User: How can a nanobody grip a site where greasy side chains, which favor burial, lie among charged ones that need water or a polar partner? The target is bacterial steroid Delta-isomerase.

Target sequence: MPDPVRMEAAVHEYVAAFADGSPERVAALFAEDATVEDPVGTPPHVGREAILVFYAESMKTGAKLTLEGPVRLTADHAVFPFSVHLHWEGSDKRVDVIDTFRFNENNQIIEMRAYFGPLNMHGFA

Starting nanobody: QLQLVESGGGLVQAGGSMRLSCAASRNIEYYLYGWHRQAPGKQRELVAKIFFGTPDYADSVKGRFTISRDNTKNTVYLQMNSLKVEDTAVYYCAARGLWSKSEYWGQGTQVTVSS

In silico complex, binder last:
């Protein structure tokens, strides 16, 4: 069973990695064969190397994350509401997102899913 | 990697219509799609864009051109009506994923409008 203190700390590290612009810090949170589905309904990024590429690309937008409420914890999941602030297509954008992280027994993220749709996207033309 | 292939270009008389297609190699739902064009000796310009079902158009084509998408076929279309000689250009499909500044471009398709 993963450690709930470590699971919550991973959420804060995820946010801090974006503040630092470090896709390596994000990728380090994941298991070698983890998946990222962002948003849910799109093909997942599979494996730590693909995940690193995905976050390196997303961080080029200058994206910064703000936690919008407490992290919810289960036995092996962390679930948290946050907003993304980024500069994209010439103007400032905001996306309101809920992420789920599922952890393995080594406290690594094995599955990440991001929940948002068009009504959660603000400033997009 | 996302690949884009345009089709449907060719020669058309002024006042005529033509439909361009842009086939994508994977699911396109969360991509900003654009049609751009480049006339000889001119800079490439945005003609139309679509994000989720919301289109936007350059003033020069409003009311004549319609951008649309079919997510089940991973295809974006540009319906061009009431074509004018000044619409003559190479038309390019472009896409940008959410969370990315990287753009994907097709090879282009020639549209020639004769008087």

Reply: It has to cover the nonpolar surface without stranding the polar groups. All structures and outcomes here are model predictions, so experiments might show something different. Each round is compared with the running best, initially the starting nanobody, and numbering is sequential along each chain, not by an antibody scheme.

User: In the binder's CDR3 loop, Trp99 hydrogen-bonds to target Asp38 within a pocket of Phe54, Ser58, Val84, Leu86, Val95 and Phe116, while Ser102 hydrogen-bonds to target Glu57. Should phenylalanine in place of Trp99, with proline in place of Ser102, go into affinity maturation?

Reply: No; the pair is predicted to undermine binding. No reliable bound arrangement emerges. Lost pocket contacts or a loop constrained by proline could be responsible.

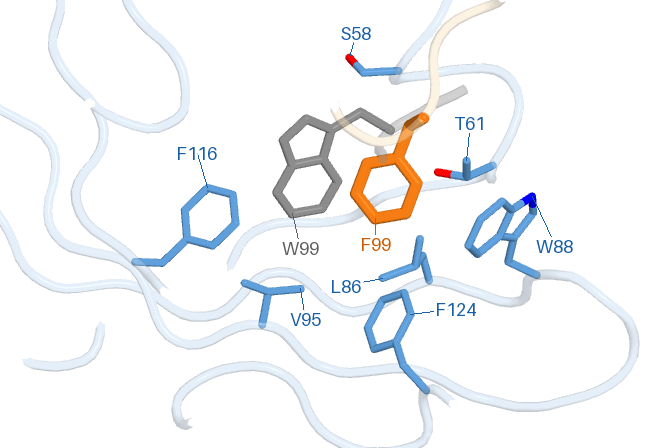
Phenylalanine in place of Trp99 (old side chain gray, new orange), with target residues including Leu86, Val95 and Phe116 in blue. In every panel, a dashed line is a polar contact in that particular model; the discussion ignores those that don't recur across predictions.

User: Binder Lys101 rests against target Lys60 and Thr61. Does valine in place of Lys101 render the binder less effective?

Reply: No, it is predicted to be more effective, and becomes the running best. Valine keeps both contacts and adds a backbone hydrogen bond to target Glu57. Removing a positive charge beside target Lys60 probably helps.

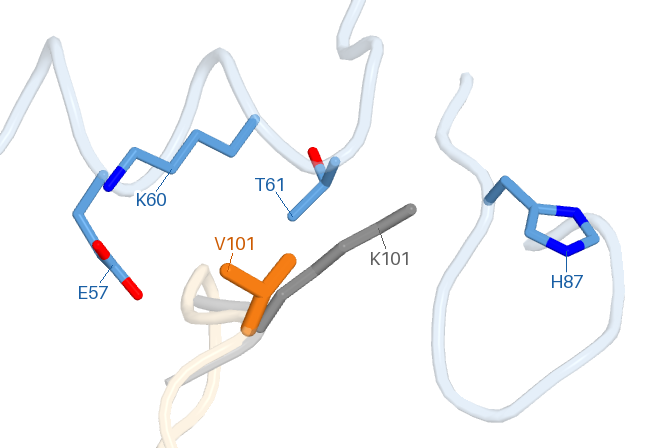
Valine in place of Lys101, beside target Glu57, Lys60 and Thr61.

User: Should arginine in place of Val101, which makes those three contacts, be avoided?

Reply: Yes, predicted binding drops sharply. Arginine hydrogen-bonds to the target backbone at Lys60 and His87 but loses Glu57 and Thr61. A long cation again seems ill suited beside the target's lysine.

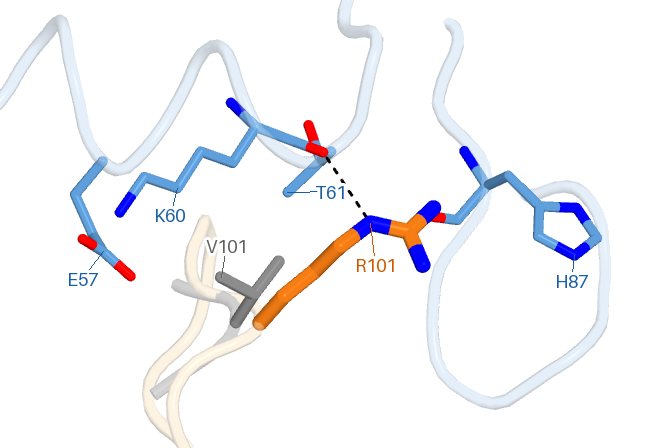
Arginine in place of Val101, near target Glu57, Lys60, Thr61 and His87.

User: Leu98 in CDR3 nestles against target Phe116, Met121 and Phe124. Might phenylalanine in place of Leu98 make a weaker binder?

Reply: Yes, a weaker one is predicted. The ring trades target Phe116 for Val95, and a backbone hydrogen bond to target Trp88 passes from binder Ser100 to Phe98. Binder Lys49 gains a salt bridge to target Glu89, but that apparently cannot offset the altered packing.

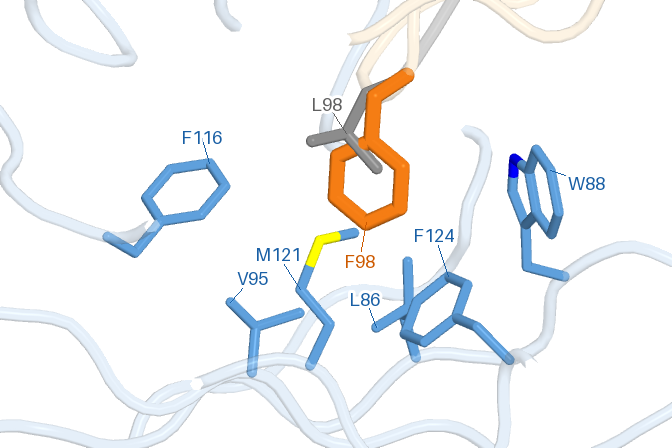
Phenylalanine in place of Leu98, among target Trp88, Val95, Phe116, Met121 and Phe124.

User: Tyr30 in CDR1 lies against target Pro39, Thr42 and Phe116. Is complex formation favored or disfavored by leucine in place of Tyr30?

Reply: Disfavored, in the prediction. Leucine finds no lasting contact, the binder shifts, and its Leu32 and Phe51 leave target Trp88. The broad tyrosine ring may help set the binder's orientation.

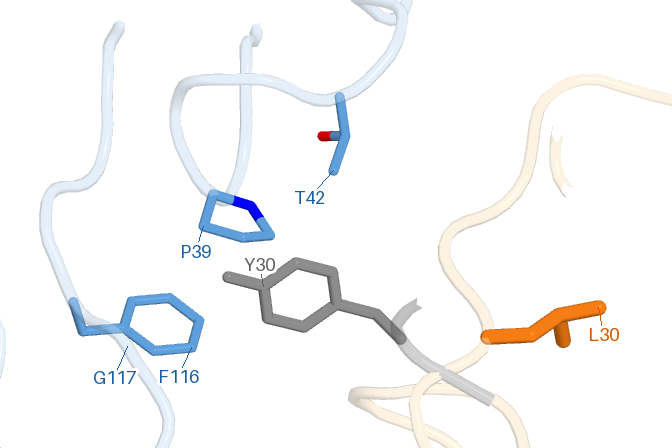
Leucine in place of Tyr30, near target Pro39, Thr42 and Phe116.

User: Binder Ser100 hydrogen-bonds to target Glu57 and, through its backbone, Trp88; Val101 meets target Glu57, Lys60 and Thr61. Is a variant with leucine in place of Ser100 and phenylalanine in place of Val101 predicted to bind more strongly?

Reply: No, it is expected to bind more weakly. Leucine touches target Phe54 and Glu57 without serine's hydrogen bonds, and phenylalanine loses target Thr61. Either loss could matter.

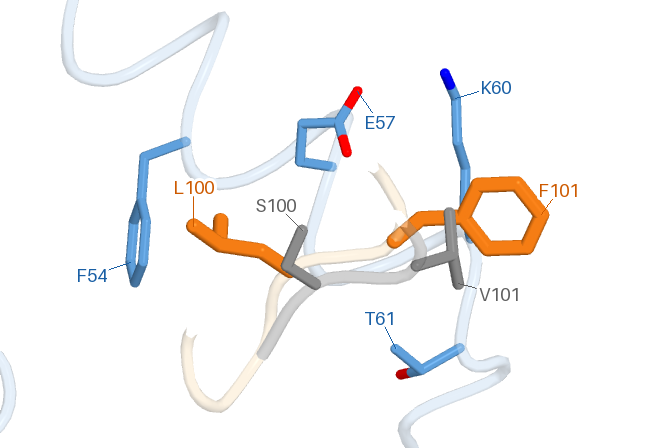
Leucine in place of Ser100 and phenylalanine in place of Val101, with target Phe54, Glu57, Lys60 and Thr61.

User: Should aspartate in place of Ser100, that partner of target Glu57, go into affinity maturation?

Reply: No; it seems to undermine modelled binding. The backbone bond to target Trp88 survives, but aspartate brings a negative charge close to target Glu57, and the two probably repel.

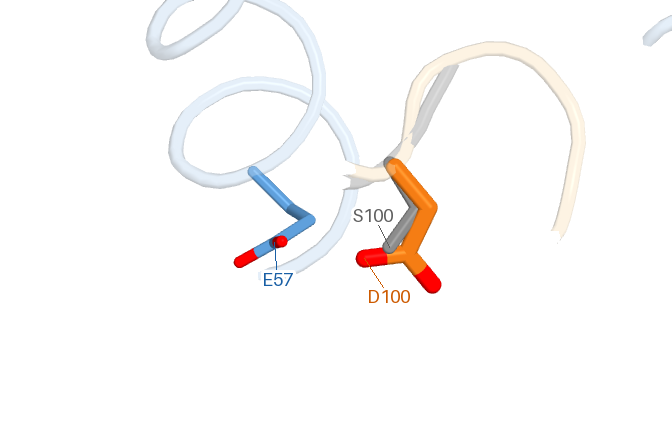
Aspartate in place of Ser100, beside target Glu57.

User: Phe52 in CDR2 contacts target Pro118 and Met121, while Arg96 in CDR3 leans on target Trp88 and forms a salt bridge with Glu89. Do tyrosine in place of Phe52 and tryptophan in place of Arg96 render the binder less effective?

Reply: Yes, far less effective, by prediction. The binder repositions, with Tyr52 at target Gly41 and Trp96 at target Ala125. Losing the salt bridge may contribute, though this round cannot separate the substitutions.

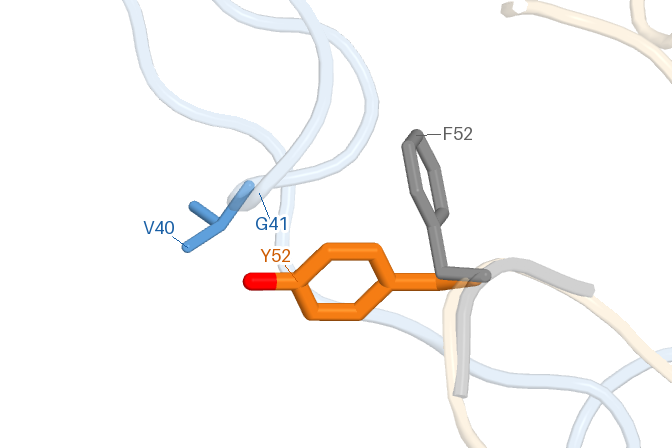
Tyrosine in place of Phe52, near target Val40 and Gly41, with the old binder laid onto the new pose.

User: Should valine in place of Leu98, which spans target Phe116, Met121 and Phe124, be avoided?

Reply: Yes, computed binding drops. Valine reaches only Met121 of the three. Since the larger phenylalanine also fares worse, this patch seems to select for leucine's size and shape.

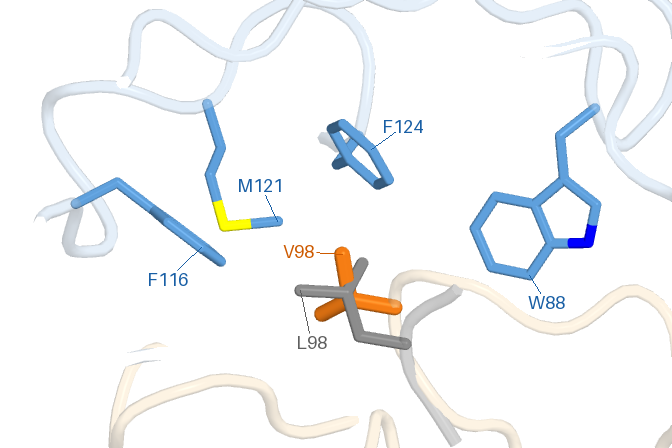
Valine in place of Leu98, near target Phe116, Met121 and Phe124.

User: The side chain of binder Val101 touches target Lys60 and Thr61. I wonder whether glycine in place of Val101 makes a weaker binder.

Reply: Yes, weaker in the model. The backbone bond to target Glu57 remains, but both packing contacts vanish. Being uncharged is apparently not enough, and glycine may also loosen the loop.

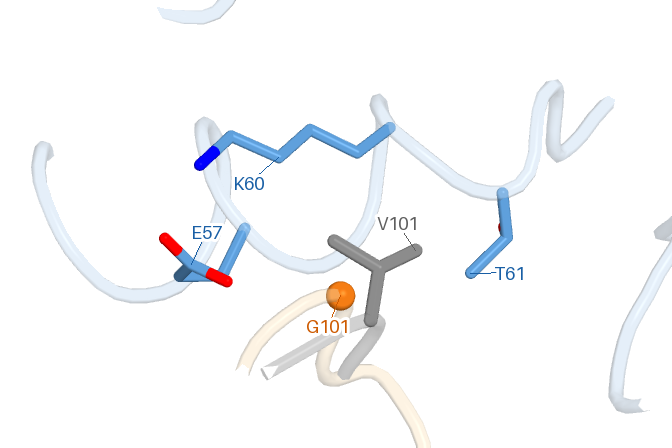
Glycine in place of Val101, beside target Glu57, Lys60 and Thr61.

User: Is complex formation favored or disfavored by asparagine in place of Arg96, the binder's link to target Trp88 and Glu89?

Reply: It is predicted to be disfavored. Asparagine only grazes those residues, probably because it is too short, and it has no charge for a salt bridge.

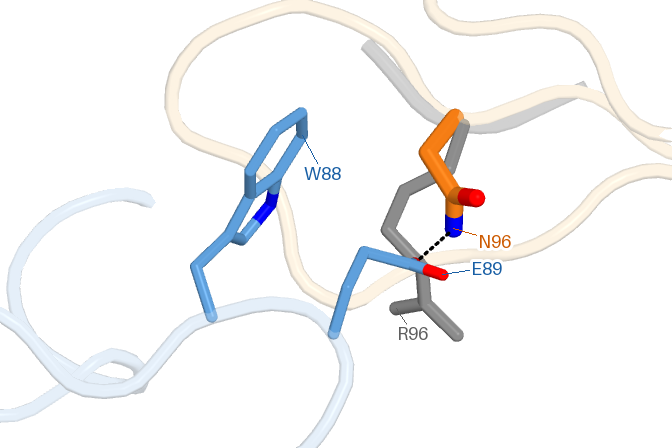
Asparagine in place of Arg96, near target Trp88 and Glu89.

User: Binder Trp99 fills the pocket and bonds to target Asp38. Is the variant with tyrosine in place of Trp99 predicted to bind more strongly?

Reply: No, the prediction is weaker binding. Tyrosine stays in the pocket but loses target Asp38, Phe54 and Val95. Its single ring and hydroxyl seemingly cannot reproduce the indole's breadth and hydrogen-bond geometry.

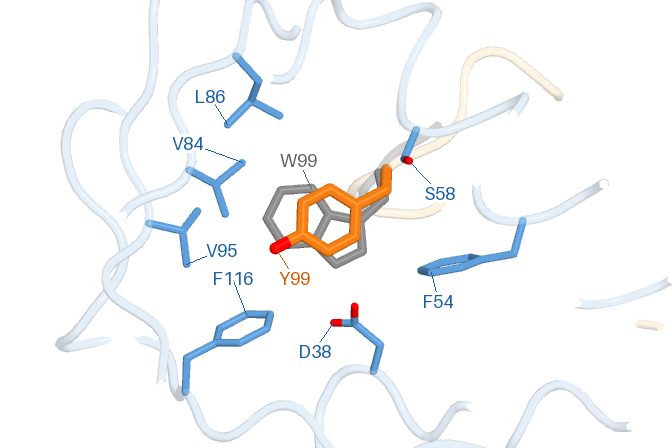
Tyrosine in place of Trp99, among target Asp38, Phe54, Val84, Leu86, Val95 and Phe116.

User: Glu103 in CDR3 has no persistent contact with the target. Should tyrosine in place of Glu103 go into affinity maturation?

Reply: Yes; it is predicted to boost binding, and joins Val101 in the running best. Tyrosine hydrogen-bonds to target Glu89, although binder Ser100 loses its backbone bond to target Trp88. A neutral donor likely suits that carboxylate better than another acid does.

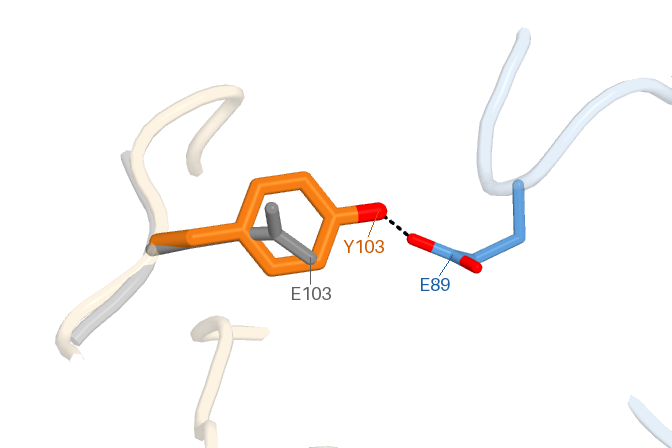
Tyrosine in place of Glu103, beside target Glu89.

User: Binder Ser100 still hydrogen-bonds to target Glu57. Does isoleucine in place of Ser100 render the binder less effective?

Reply: Yes, less effective, as modelled. Isoleucine touches that glutamate but cannot hydrogen-bond through its side chain. Together with the aspartate result, this suggests that a small neutral donor fits best.

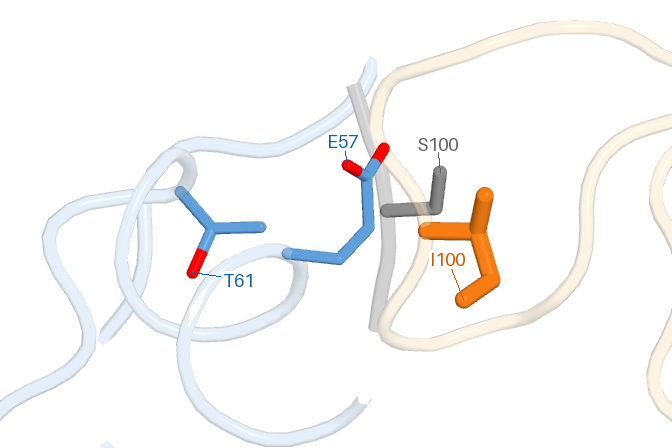
Isoleucine in place of Ser100, near target Glu57 and Thr61.

User: Phe51 in CDR2 contacts target Trp88, Met121 and Phe124, and binder Val101 still meets target Glu57, Lys60 and Thr61. Should isoleucine in place of Phe51, with glutamate in place of Val101, be avoided?

Reply: Yes, predicted binding falls steeply. Isoleucine retains only target Phe124, and glutamate scarcely reaches valine's partners. Reduced aromatic packing and repulsion from target Glu57 are both plausible causes.

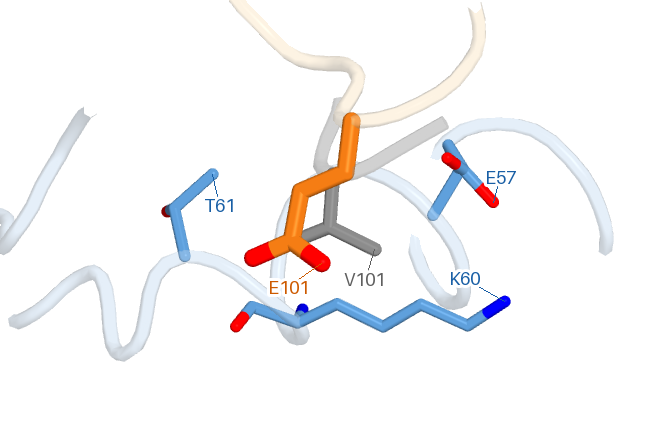
Glutamate in place of Val101, near target Glu57, Lys60 and Thr61.

User: Thr54 in CDR2 touches target Ala125, and binder Trp99 occupies the pocket at target Asp38. Might methionine in place of Thr54, with histidine in place of Trp99, make a weaker binder?

Reply: Yes, a much weaker one is predicted, and its placement is too uncertain to assign contacts. Histidine may underfill the pocket, but methionine's share is unknown.

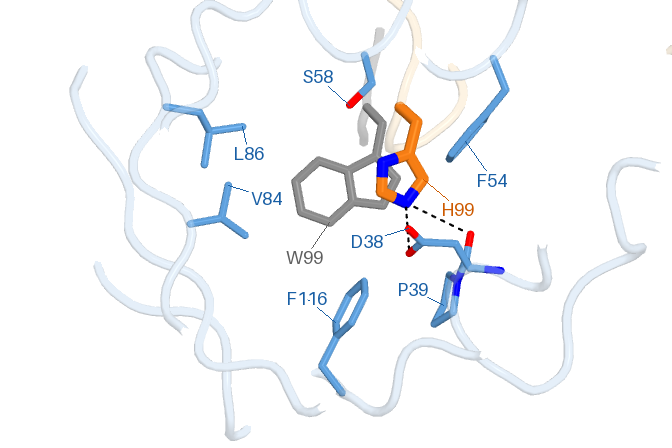
Histidine in place of Trp99, with target Asp38, Phe54, Leu86 and Phe116.

User: Is complex formation favored or disfavored by isoleucine in place of Trp99 alone, in that same pocket?

Reply: Strongly disfavored in the model, which cannot place the binder reliably. Hydrophobicity alone seems insufficient, as isoleucine lacks both the flat rings and the NH that serves target Asp38.

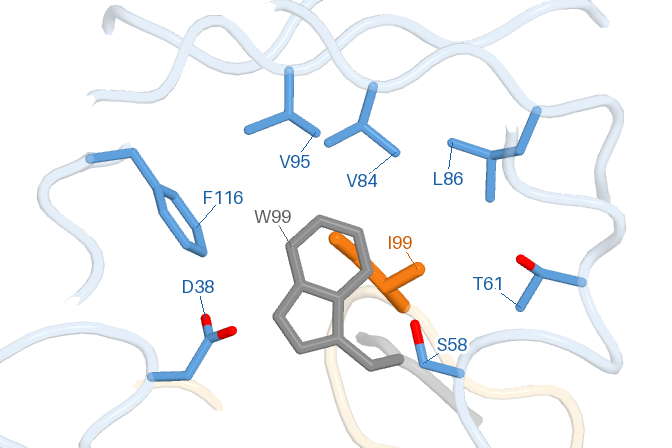
Isoleucine in place of Trp99, with target Asp38, Val84, Leu86 and Phe116.

User: Binder Phe52 sits against target Pro118 and Met121, while its neighbor Gly53 makes no regular contact. Is a variant with leucine in place of Phe52 and glutamate in place of Gly53 predicted to bind more strongly?

Reply: Yes, stronger binding is expected, and both enter the running best. Leucine keeps the same partners, and glutamate finds no stable one. Elsewhere, binder Lys49 gains a salt bridge to target Glu89, while Ser100 loses packing against target Glu57. The bridge may help, but the local contacts do not explain the gain, and neither substitution can be credited alone.

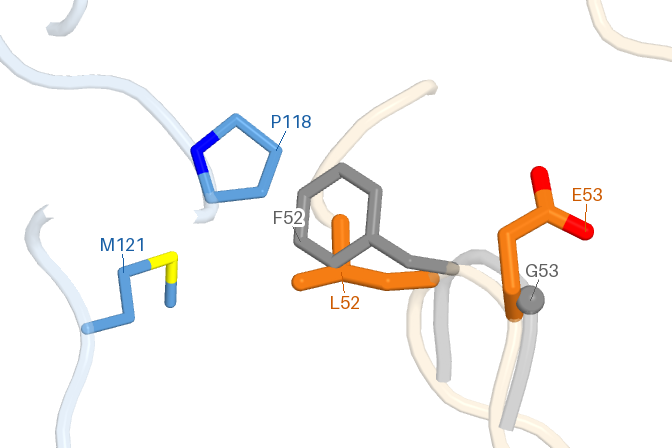
Leucine in place of Phe52 and glutamate in place of Gly53, near target Pro118 and Met121.

User: Asn27 in CDR1 just brushes target Gly41 and Pro43. Should glutamate in place of Asn27 go into affinity maturation?

Reply: It is optional; predicted binding is about the same, and the running best keeps asparagine. Glutamate settles against target Pro43, a contact probably too peripheral to matter.

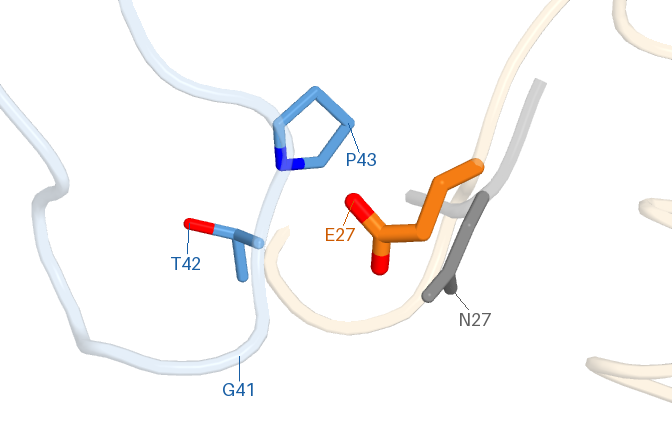
Glutamate in place of Asn27, near target Gly41, Thr42 and Pro43.

User: Which design ranks highest overall?

Reply: The one carrying Leu52, Glu53, Val101 and Tyr103: QLQLVESGGGLVQAGGSMRLSCAASRNIEYYLYGWHRQAPGKQRELVAKIFLETPDYADSVKGRFTISRDNTKNTVYLQMNSLKVEDTAVYYCAARGLWSVSYYWGQGTQVTVSS

It is predicted to bind far better than the starting nanobody, with moderate confidence in the modelled interface.

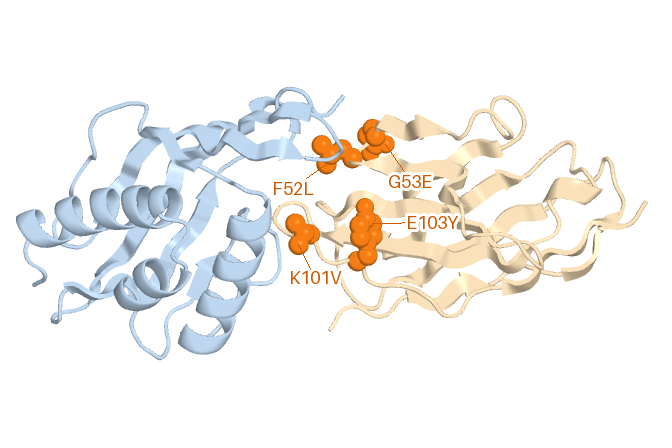
The whole final complex, with the target pale blue, the binder pale orange and side chains that differ from the start as orange spheres.

User: What does this target want from a binder?

Reply: The predictions favor a CDR3 anchored by Trp99, whose indole both fills a nonpolar pocket and hydrogen-bonds to target Asp38. Beside it, they favor Leu98 against target Phe116, Met121 and Phe124, a small neutral donor at binder position 100 for target Glu57, and compact, uncharged Val101 against target Lys60 and Thr61.

Around that core, they favor cations and donors facing target Glu89, supplied by binder Arg96, Lys49 and Tyr103, and the ring of binder Tyr30 against target Pro39 and Thr42. Binder Phe51 and Leu52 cover the nonpolar surface around target Met121, though those positions vary only in paired substitutions.

On the binder, the predictions argue against shrinking Trp99 or Arg96, resizing Leu98, removing the ring at position 30, putting an acid or a greasy side chain at 100, and putting a cation or glycine at 101.